A tryptophan on a loop of OBP10, from Syrphini hoverflies, sits in the middle of the site where this 125-residue nanobody is modelled to bind. Lysines and an asparagine flank it, and nearby helices offer both hydrophobic and basic side chains. Every structure and binding outcome that follows is computed, not measured.

Target sequence: MKFLIAVVVLAALASAEYQVKTREDLTKFRDECVAKLGTPQAELEKYKKWNFPDDETAHSYLHCILKKFELYDDEKGFNVEDIHKQMVGGSHADHSDDTHAKIENCAKEANAAEANVRAYRGALCFMREHLHLVQKSVHAHEHDHSQH

Starting nanobody: QVQLQESGGGLVQPGGSLRLSCAASGLTSSILLMGWFRQAPGKEREFVAMIQFIGDETDYADSVKGRFTISRDNGKNTVYLQMDSLKPEDTAVYYCAARTVAQLTAISEDDLYSWGQGTQVTVSS

Predicted complex (target, then binder):
């Protein structure tokens, strides 16, 4: 009995490690969320162009997407550490930016919003902070960084 | 801020081809996508094509699918619109557009994108 419990706990801990999601994952998650929510094609076309109006349809879409990314949970809220990993793509803190604090601030401000818009507000804030990381990389290199 | 410069417009006969280019400069690391819109005289500006800077996914207006191809130079901030099998209905001013992270909260259509000055394409018999 104790051995089986220990094995289950170790397997759960191993599966708890965050895996950075890819472009292919985003395409899959988009398809799944669109199907689940019944997102109208006209709204999806806006989202593909990074246009997320402040309305229920976009709120529900980004809520679904963040949960698929395993970055947001209805009970636990935002996972700041996993958001940080996702934003830096597994890069180490040798980028020397205070990115973790910026993510914490985004999560804090989003948590002040009503529950139905929390994921939406966090998503937009995290997207803006990703811009800062990209800008920092450009200044550190003369080479083109647009390979992502 | 991003600045966009189009080139490659001109006069062409029906059935001909043109290739438009758009070079982005300034805060180019903020670019999420680039694309093309067009505006014929007396008509509203309409979407033509776009390419994502993450993943290179493309999208086209139904009216140009199969005739136009958008592409970008790998590792550069220049996009191209190859326009084949041109028709008189394709006559318009073609605008390069970029959507940046700073524009994520914009609500008006004109503020959703940074715009080029436009390049005239004329398809005339």
């Amino acid at each position: 009995m104790k051995f089986l419990i220990a094995v289950v706990v170790l397997a759960a801990l191993a599966s708890a490690e965050y895996q950075v999601k890819t472009r292919e994952d985003l395409t899959k998650f988009r398809d799944e969320c669109v199907a689940k929510l019944g997102t109208p094609q006209a709204e999806l076309e806006k989202y593909k162009k990074w246009n997320f109006p402040d309305d229920e349809t976009a709120h529900s879409y980004l809520h679904c997407i963040l949960k698929k990314f395993e970055l947001y949970d209805d009970e636990k809220g935002f996972n700041v550490e996993d958001i940080h990993k996702q934003m830096v793509g597994g890069s180490h803190a040798d980028h020397s930016d205070d990115t973790h604090a910026k993510i914490e601030n985004c999560a804090k401000e989003a948590n002040a919003a009503e529950a139905n818009v929390r994921a939406y507000r966090g998503a937009l804030c995290f997207m803006r902070e990703h811009l800062h990381l990209v800008q920092k990389s450009v200044h550190a290199h003369e080479h083109d960084h647009s390979q992502h | 801020q991003v600045q966009l410069q189009e080139s490659g417009g001109g006069l062409v006969q029906p059935g001909g081809s043109l290739r438009l280019s758009c070079a982005a400069s300034g805060l180019t690391s903020s670019i999420l996508l680039m694309g093309w819109f067009r505006q014929a005289p007396g008509k509203e500006r309409e979407f033509v094509a776009m390419i994502q800077f993450i993943g290179d996914e493309t999208d086209y207006a139904d009216s140009v699918k199969g005739r136009f191809t958008i592409s970008r130079d790998n590792g550069k901030n220049t996009v191209y619109l190859q326009m084949d099998s041109l028709k008189p209905e394709d006559t318009a001013v073609y605008y390069c557009a970029a959507r940046t992270v700073a524009q994520l909260t914009a609500i008006s259509e004109d503020d959703l994108y940074s715009w080029g000055q436009g390049t005239q394409v004329t398809v005339s018999s």

Numbering runs sequentially along each chain, not by an antibody scheme. At the start, the binder's Leu32, Gln52, Arg99 and Leu104 surround that tryptophan, the target's Trp50, while its Leu33, Phe47 and Asp59 meet the target's Lys49. Each candidate is made from, and compared with, the parent sequence, meaning the best design so far.

We begin with the binder carrying Ser29 to Asp in CDR1 and Gly55 to Phe in CDR2, which is predicted to outperform the parent sequence. Ser29 only grazes the target's Leu131 and Gln135, whereas Asp29 rests against its His132. Gly55 hardly reaches the target's Arg23, but Phe55 hydrogen-bonds to it through the backbone and packs against both it and Leu26. The binder's Glu57 also settles against Arg23. The added contact surface probably helps, though neither mutation can be credited alone. Both are carried forward.

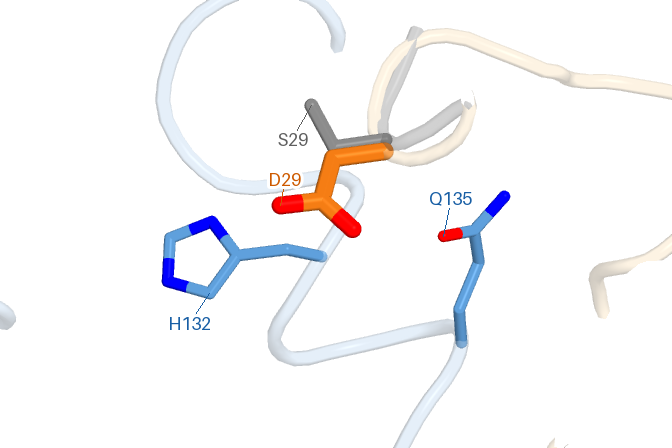
Ser29 to Asp near the target's His132 and Gln135, with the old binder laid onto the new pose, the old side chain gray, the new one orange and target residues blue. The close-ups each come from a single predicted structure, whose polar contacts are dashed; the text follows the consensus of the predictions, so the two can differ.

With Leu33 to Gln in CDR1, the binder is predicted to grip the target far worse. Leu33 packs against the target's Lys49, and with glutamine no reliable pose emerges. Lysine has a long hydrocarbon stem beneath its charge, and a polar amide may be a poor partner for that stem.

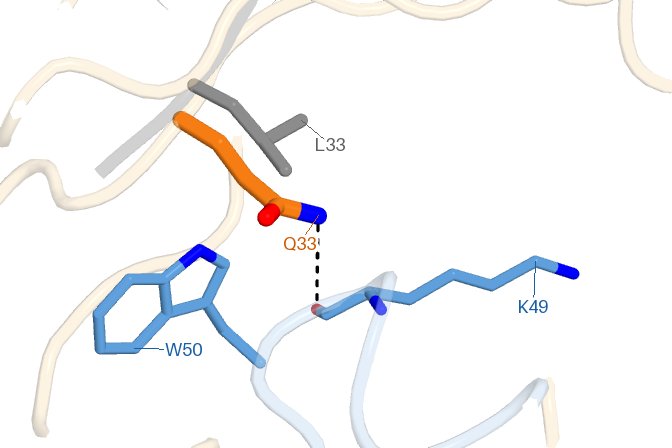
Leu33 to Gln beside the target's Lys49 and Trp50.

Carrying Leu33 to Asp, the binder is expected to bind far worse than the parent sequence. A carboxylate near the target's Lys49 might suggest a salt bridge, yet the complex cannot be modelled with confidence. This suggests that position 33 needs nonpolar packing more than an opposite charge.

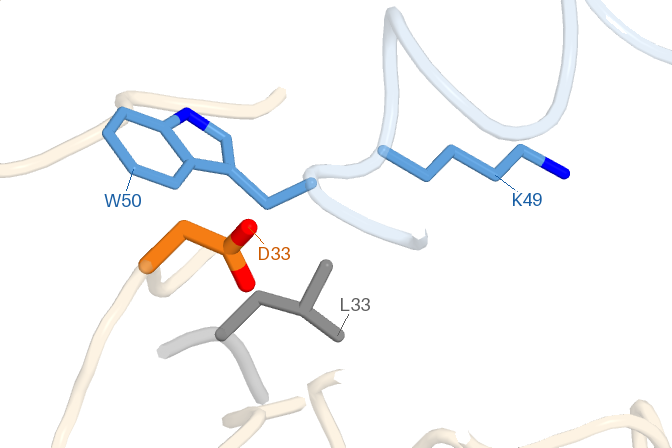
Leu33 to Asp beside the target's Lys49 and Trp50.

For Thr105 to Val in CDR3, predicted binding drops sharply. Thr105 lightly brushes the target's Asn51, Phe52, Pro53, Tyr120 and Leu124, while the valine candidate has no dependable pose. The two side chains are nearly the same shape, so the hydroxyl may matter, but these faint contacts do not explain the loss.

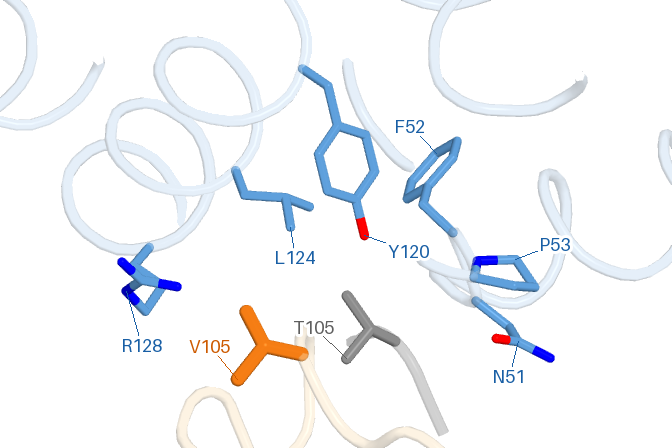
Thr105 to Val among the target's Asn51, Phe52, Pro53, Tyr120, Leu124 and Arg128.

Assessed with Ala106 to Trp in CDR3, the binder underperforms the parent sequence in the prediction. The backbone of Ala106 hydrogen-bonds to the target's Asn51, and with tryptophan the placement becomes uncertain. A large indole may keep the loop from approaching closely enough for that bond.

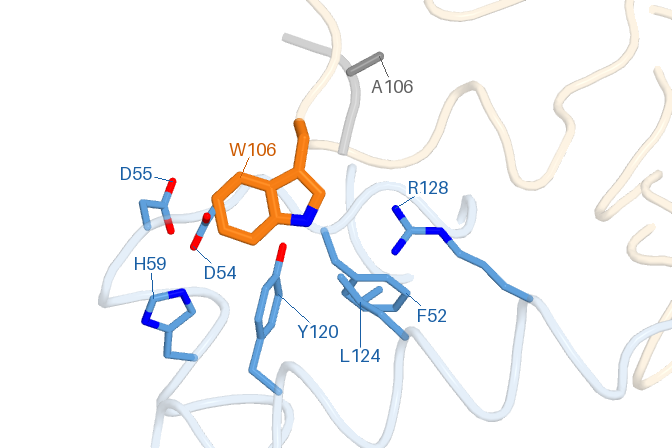
Ala106 to Trp, laid onto the earlier pose, near target residues including Phe52, Tyr120, Leu124 and Arg128.

Here is the binder carrying Leu33 to Phe in CDR1 and Tyr113 to Phe in CDR3, which is predicted to fall far short of the parent sequence. Leu33 lies against the target's Lys49 and Tyr113 just skims it, but the candidate finds no convincing pose. Either the added ring or the lost hydroxyl could be responsible, and this pair cannot separate them.

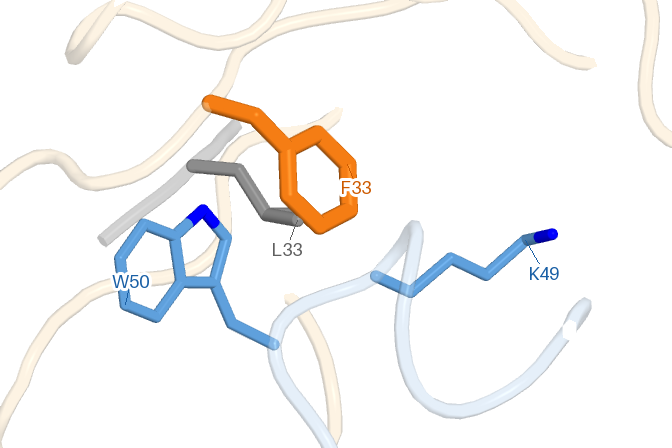
Leu33 to Phe beside the target's Lys49 and Trp50.

With Asp59 to Tyr in CDR2, the modelled grip on the target weakens. Asp59 forms a salt bridge with the target's Lys49, which a neutral tyrosine cannot replace, and the pose becomes unreliable. The lost charge, the added bulk or both are plausible causes.

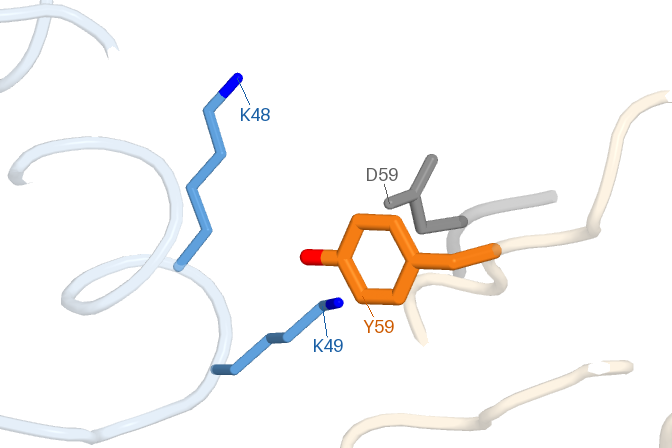
Asp59 to Tyr near the target's Lys48 and Lys49.

Carrying Arg99 to Ser in CDR3, the binder is predicted to bind worse than the parent sequence. Arg99 hydrogen-bonds to the backbone of the target's Lys49 and Trp50 and packs against Trp50 and Asn51. Serine yields no trustworthy pose, probably because it is too short to reach that backbone or cover the ring.

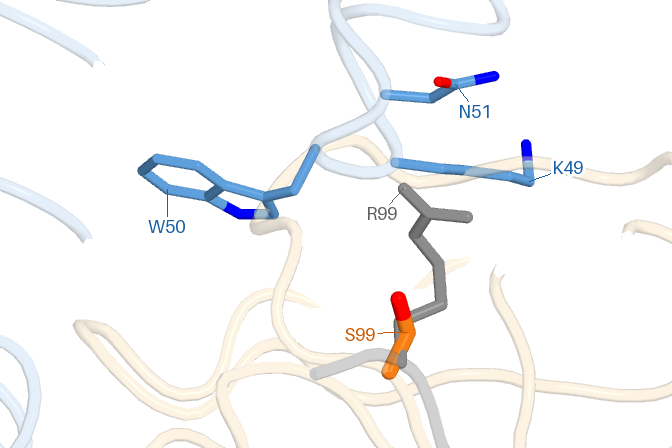
Arg99 to Ser, laid onto the earlier pose, near the target's Lys49, Trp50 and Asn51.

For Arg99 to Lys, predicted binding rises sharply. Lysine keeps the hydrogen bond to the target's Lys49 backbone and the packing on Trp50, while giving up arginine's bond to the Trp50 backbone and its contact with Asn51. Contacts alone do not explain the gain. Taken with the serine result, it suggests that a long, positive side chain suits this spot and that the slimmer tip fits more easily. Lys99 joins the parent sequence.

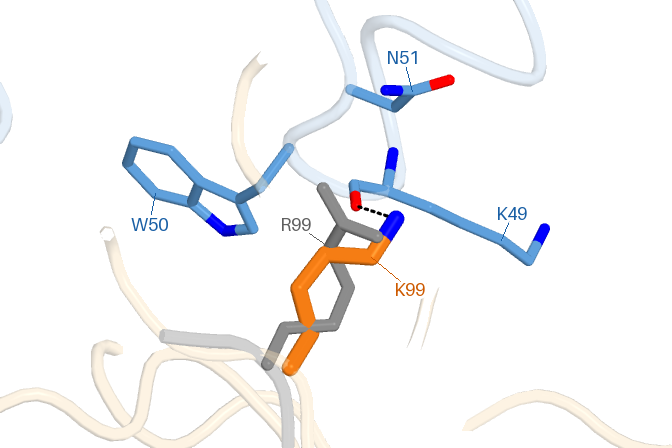
Arg99 to Lys near the target's Lys49, Trp50 and Asn51.

Assessed with Leu33 to Met, the binder is computed to perform about like the parent sequence. Methionine packs against the target's Lys49 just as leucine does, consistent with a position that accepts a pliable, nonpolar chain. With no clear gain, Leu33 stays.

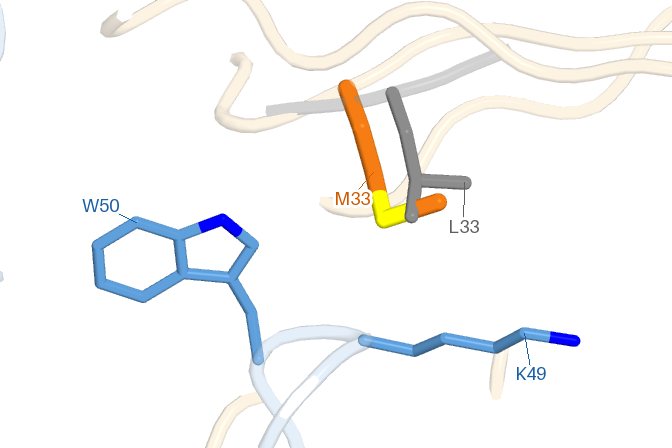
Leu33 to Met beside the target's Lys49 and Trp50.

Here the binder carries Phe55 to Leu, and it is predicted to underperform the parent sequence. Phe55 packs against the target's Arg23, and leucine reaches both Arg23 and Leu26, but other contacts shift. The binder's Asp56 takes over a salt bridge to Arg23 from Glu57, which now pairs with the target's Arg30. The binder's Leu112 gains contact with the target's Asn51, while hydrogen bonds are lost from Lys99 to the target's Lys49 backbone and from the Leu104 backbone to Asn51. The aromatic ring may help hold a pose that preserves those central bonds.

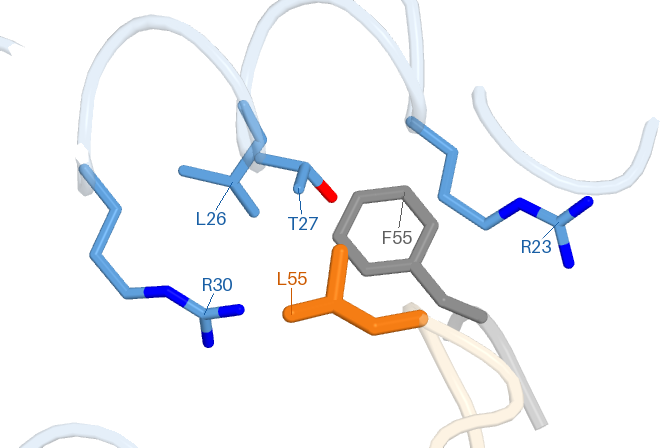
Phe55 to Leu, with the old binder laid onto the new pose, near the target's Arg23, Leu26, Thr27 and Arg30.

With Phe53 to Met in CDR2, the binder is expected to grip the target better. Neither side chain touches the target consistently, so direct contacts offer no explanation. One possibility is that methionine changes how the loop presents its neighboring residues. Met53 is carried forward.

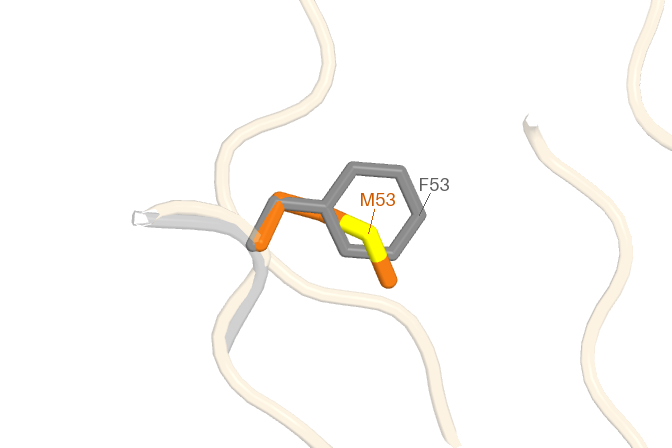
Phe53 to Met, with the old binder laid onto the new pose and no target residue close enough to be drawn.

Carrying Ile54 to His and Phe55 to Gly, both in CDR2, the binder is predicted to bind worse than the parent sequence. Ile54 packs against the target's Trp50 and His132, whereas histidine leaves Trp50 and lies against His132 and Lys136. Phe55, which in this parent covers the target's Arg23, Val134 and Gln135, gives way to a glycine that scarcely meets Arg23. Both mutations give up nonpolar packing, and either could account for the decline.

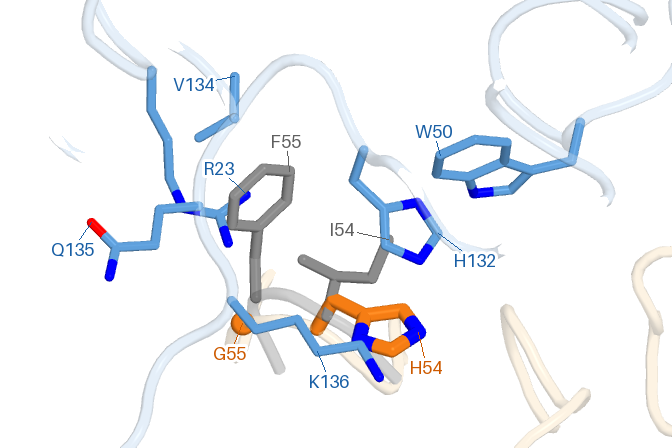
Ile54 to His and Phe55 to Gly among the target's Arg23, Trp50, His132, Val134, Gln135 and Lys136.

For Ile54 to Gln, predicted binding falls steeply. Glutamine hydrogen-bonds to the target's His132 and Val134 backbone and packs against His132 and Lys136, but it loses isoleucine's contact with Trp50. The binder's Leu104 and Ala106 also lose their backbone hydrogen bonds to the target's Asn51, although Leu112 comes to rest on that residue. New polar bonds at the edge apparently cannot make up for these losses at the center.

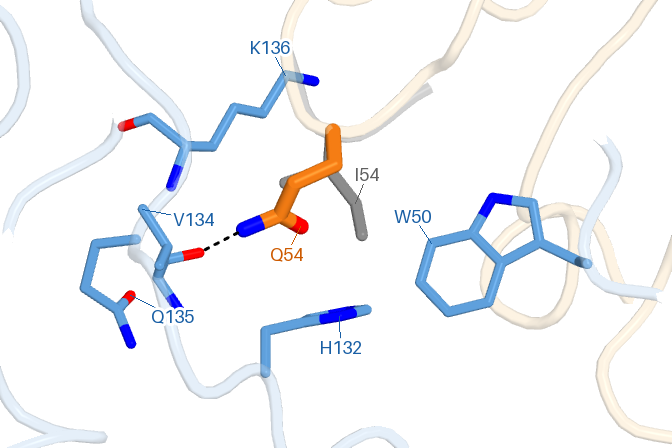
Ile54 to Gln among the target's Trp50, His132, Val134, Gln135 and Lys136.

Assessed with Asp29 to Asn, the binder underperforms the parent sequence in the prediction. In this parent the backbone of Asp29 hydrogen-bonds to the target's His130, while asparagine keeps no lasting contact. Since both have the same backbone, the negative charge may help position the loop beside the target's histidines.

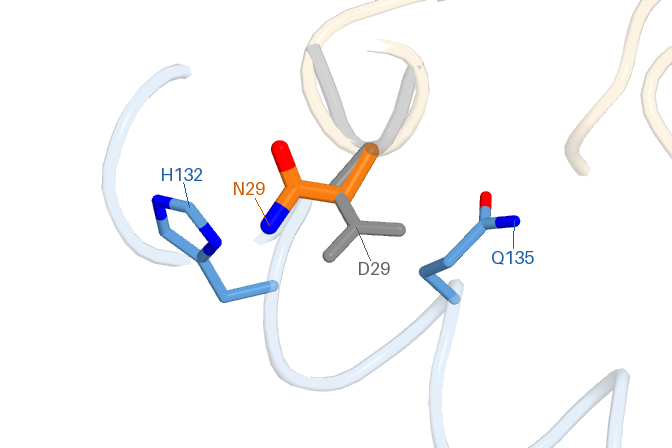
Asp29 to Asn, with the old binder laid onto the new pose, near the target's His132 and Gln135.

Here is the binder carrying Leu33 to Phe on its own, which is predicted to do far worse than the parent sequence. Leu33 by now packs against both Lys49 and Trp50 of the target, and phenylalanine leaves no credible pose. This mutation is therefore damaging without any change at Tyr113. Because methionine is tolerated, the likely problem is the broad, rigid ring.

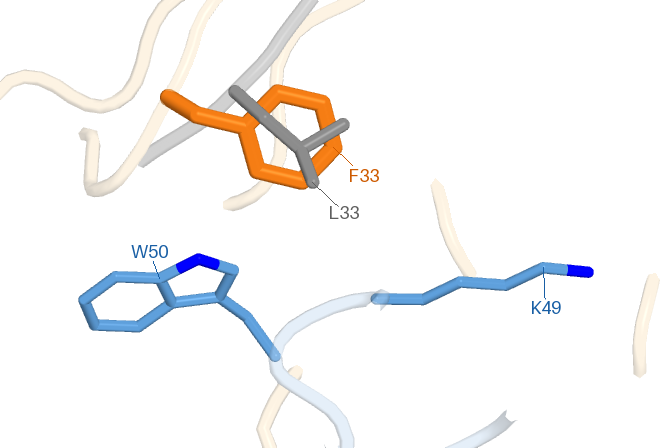
Leu33 to Phe beside the target's Lys49 and Trp50.

The best design overall combines Ser29 to Asp, Phe53 to Met, Gly55 to Phe and Arg99 to Lys. It is predicted to bind far better than the starting nanobody, with a confidently modelled interface.

Final sequence: QVQLQESGGGLVQPGGSLRLSCAASGLTDSILLMGWFRQAPGKEREFVAMIQMIFDETDYADSVKGRFTISRDNGKNTVYLQMDSLKPEDTAVYYCAAKTVAQLTAISEDDLYSWGQGTQVTVSS

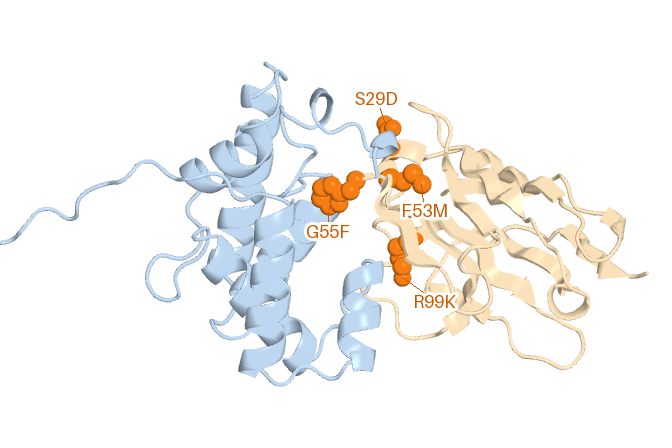
The whole final complex, with the target pale blue, the binder pale orange and side chains that differ from the start as orange spheres.

The predictions favor a binder that encloses the target's Lys49 and Trp50. Nonpolar side chains do much of this work: the binder's Leu32, Ile54 and Leu104 on Trp50, Phe47 on Lys49, and leucine at 33 on both, with methionine a tolerated substitute there. Gln52 hydrogen-bonds to the target's Trp50 and Lys48 backbone, and a long, positive residue at 99, preferably lysine, reaches the Lys49 backbone. In CDR3, the backbone at 104 and 106 holds the target's Asn51, while Val101, Leu104 and Thr105 lie along the helix bearing the target's Leu124, Met127 and Arg128.

Around that core, the predictions favor aspartate at the binder's position 29, methionine at 53 and an aromatic ring at 55, with Asp56 pairing with the target's Lys136. Aspartate is preferred over tyrosine at 59, although its salt bridge is not among the final contacts. They argue against polar or aromatic residues at 33, glutamine at 54, serine at 99, valine at 105 and tryptophan at 106, and against gaining peripheral contacts at the expense of the hydrogen bonds to the target's Lys49 backbone and Asn51.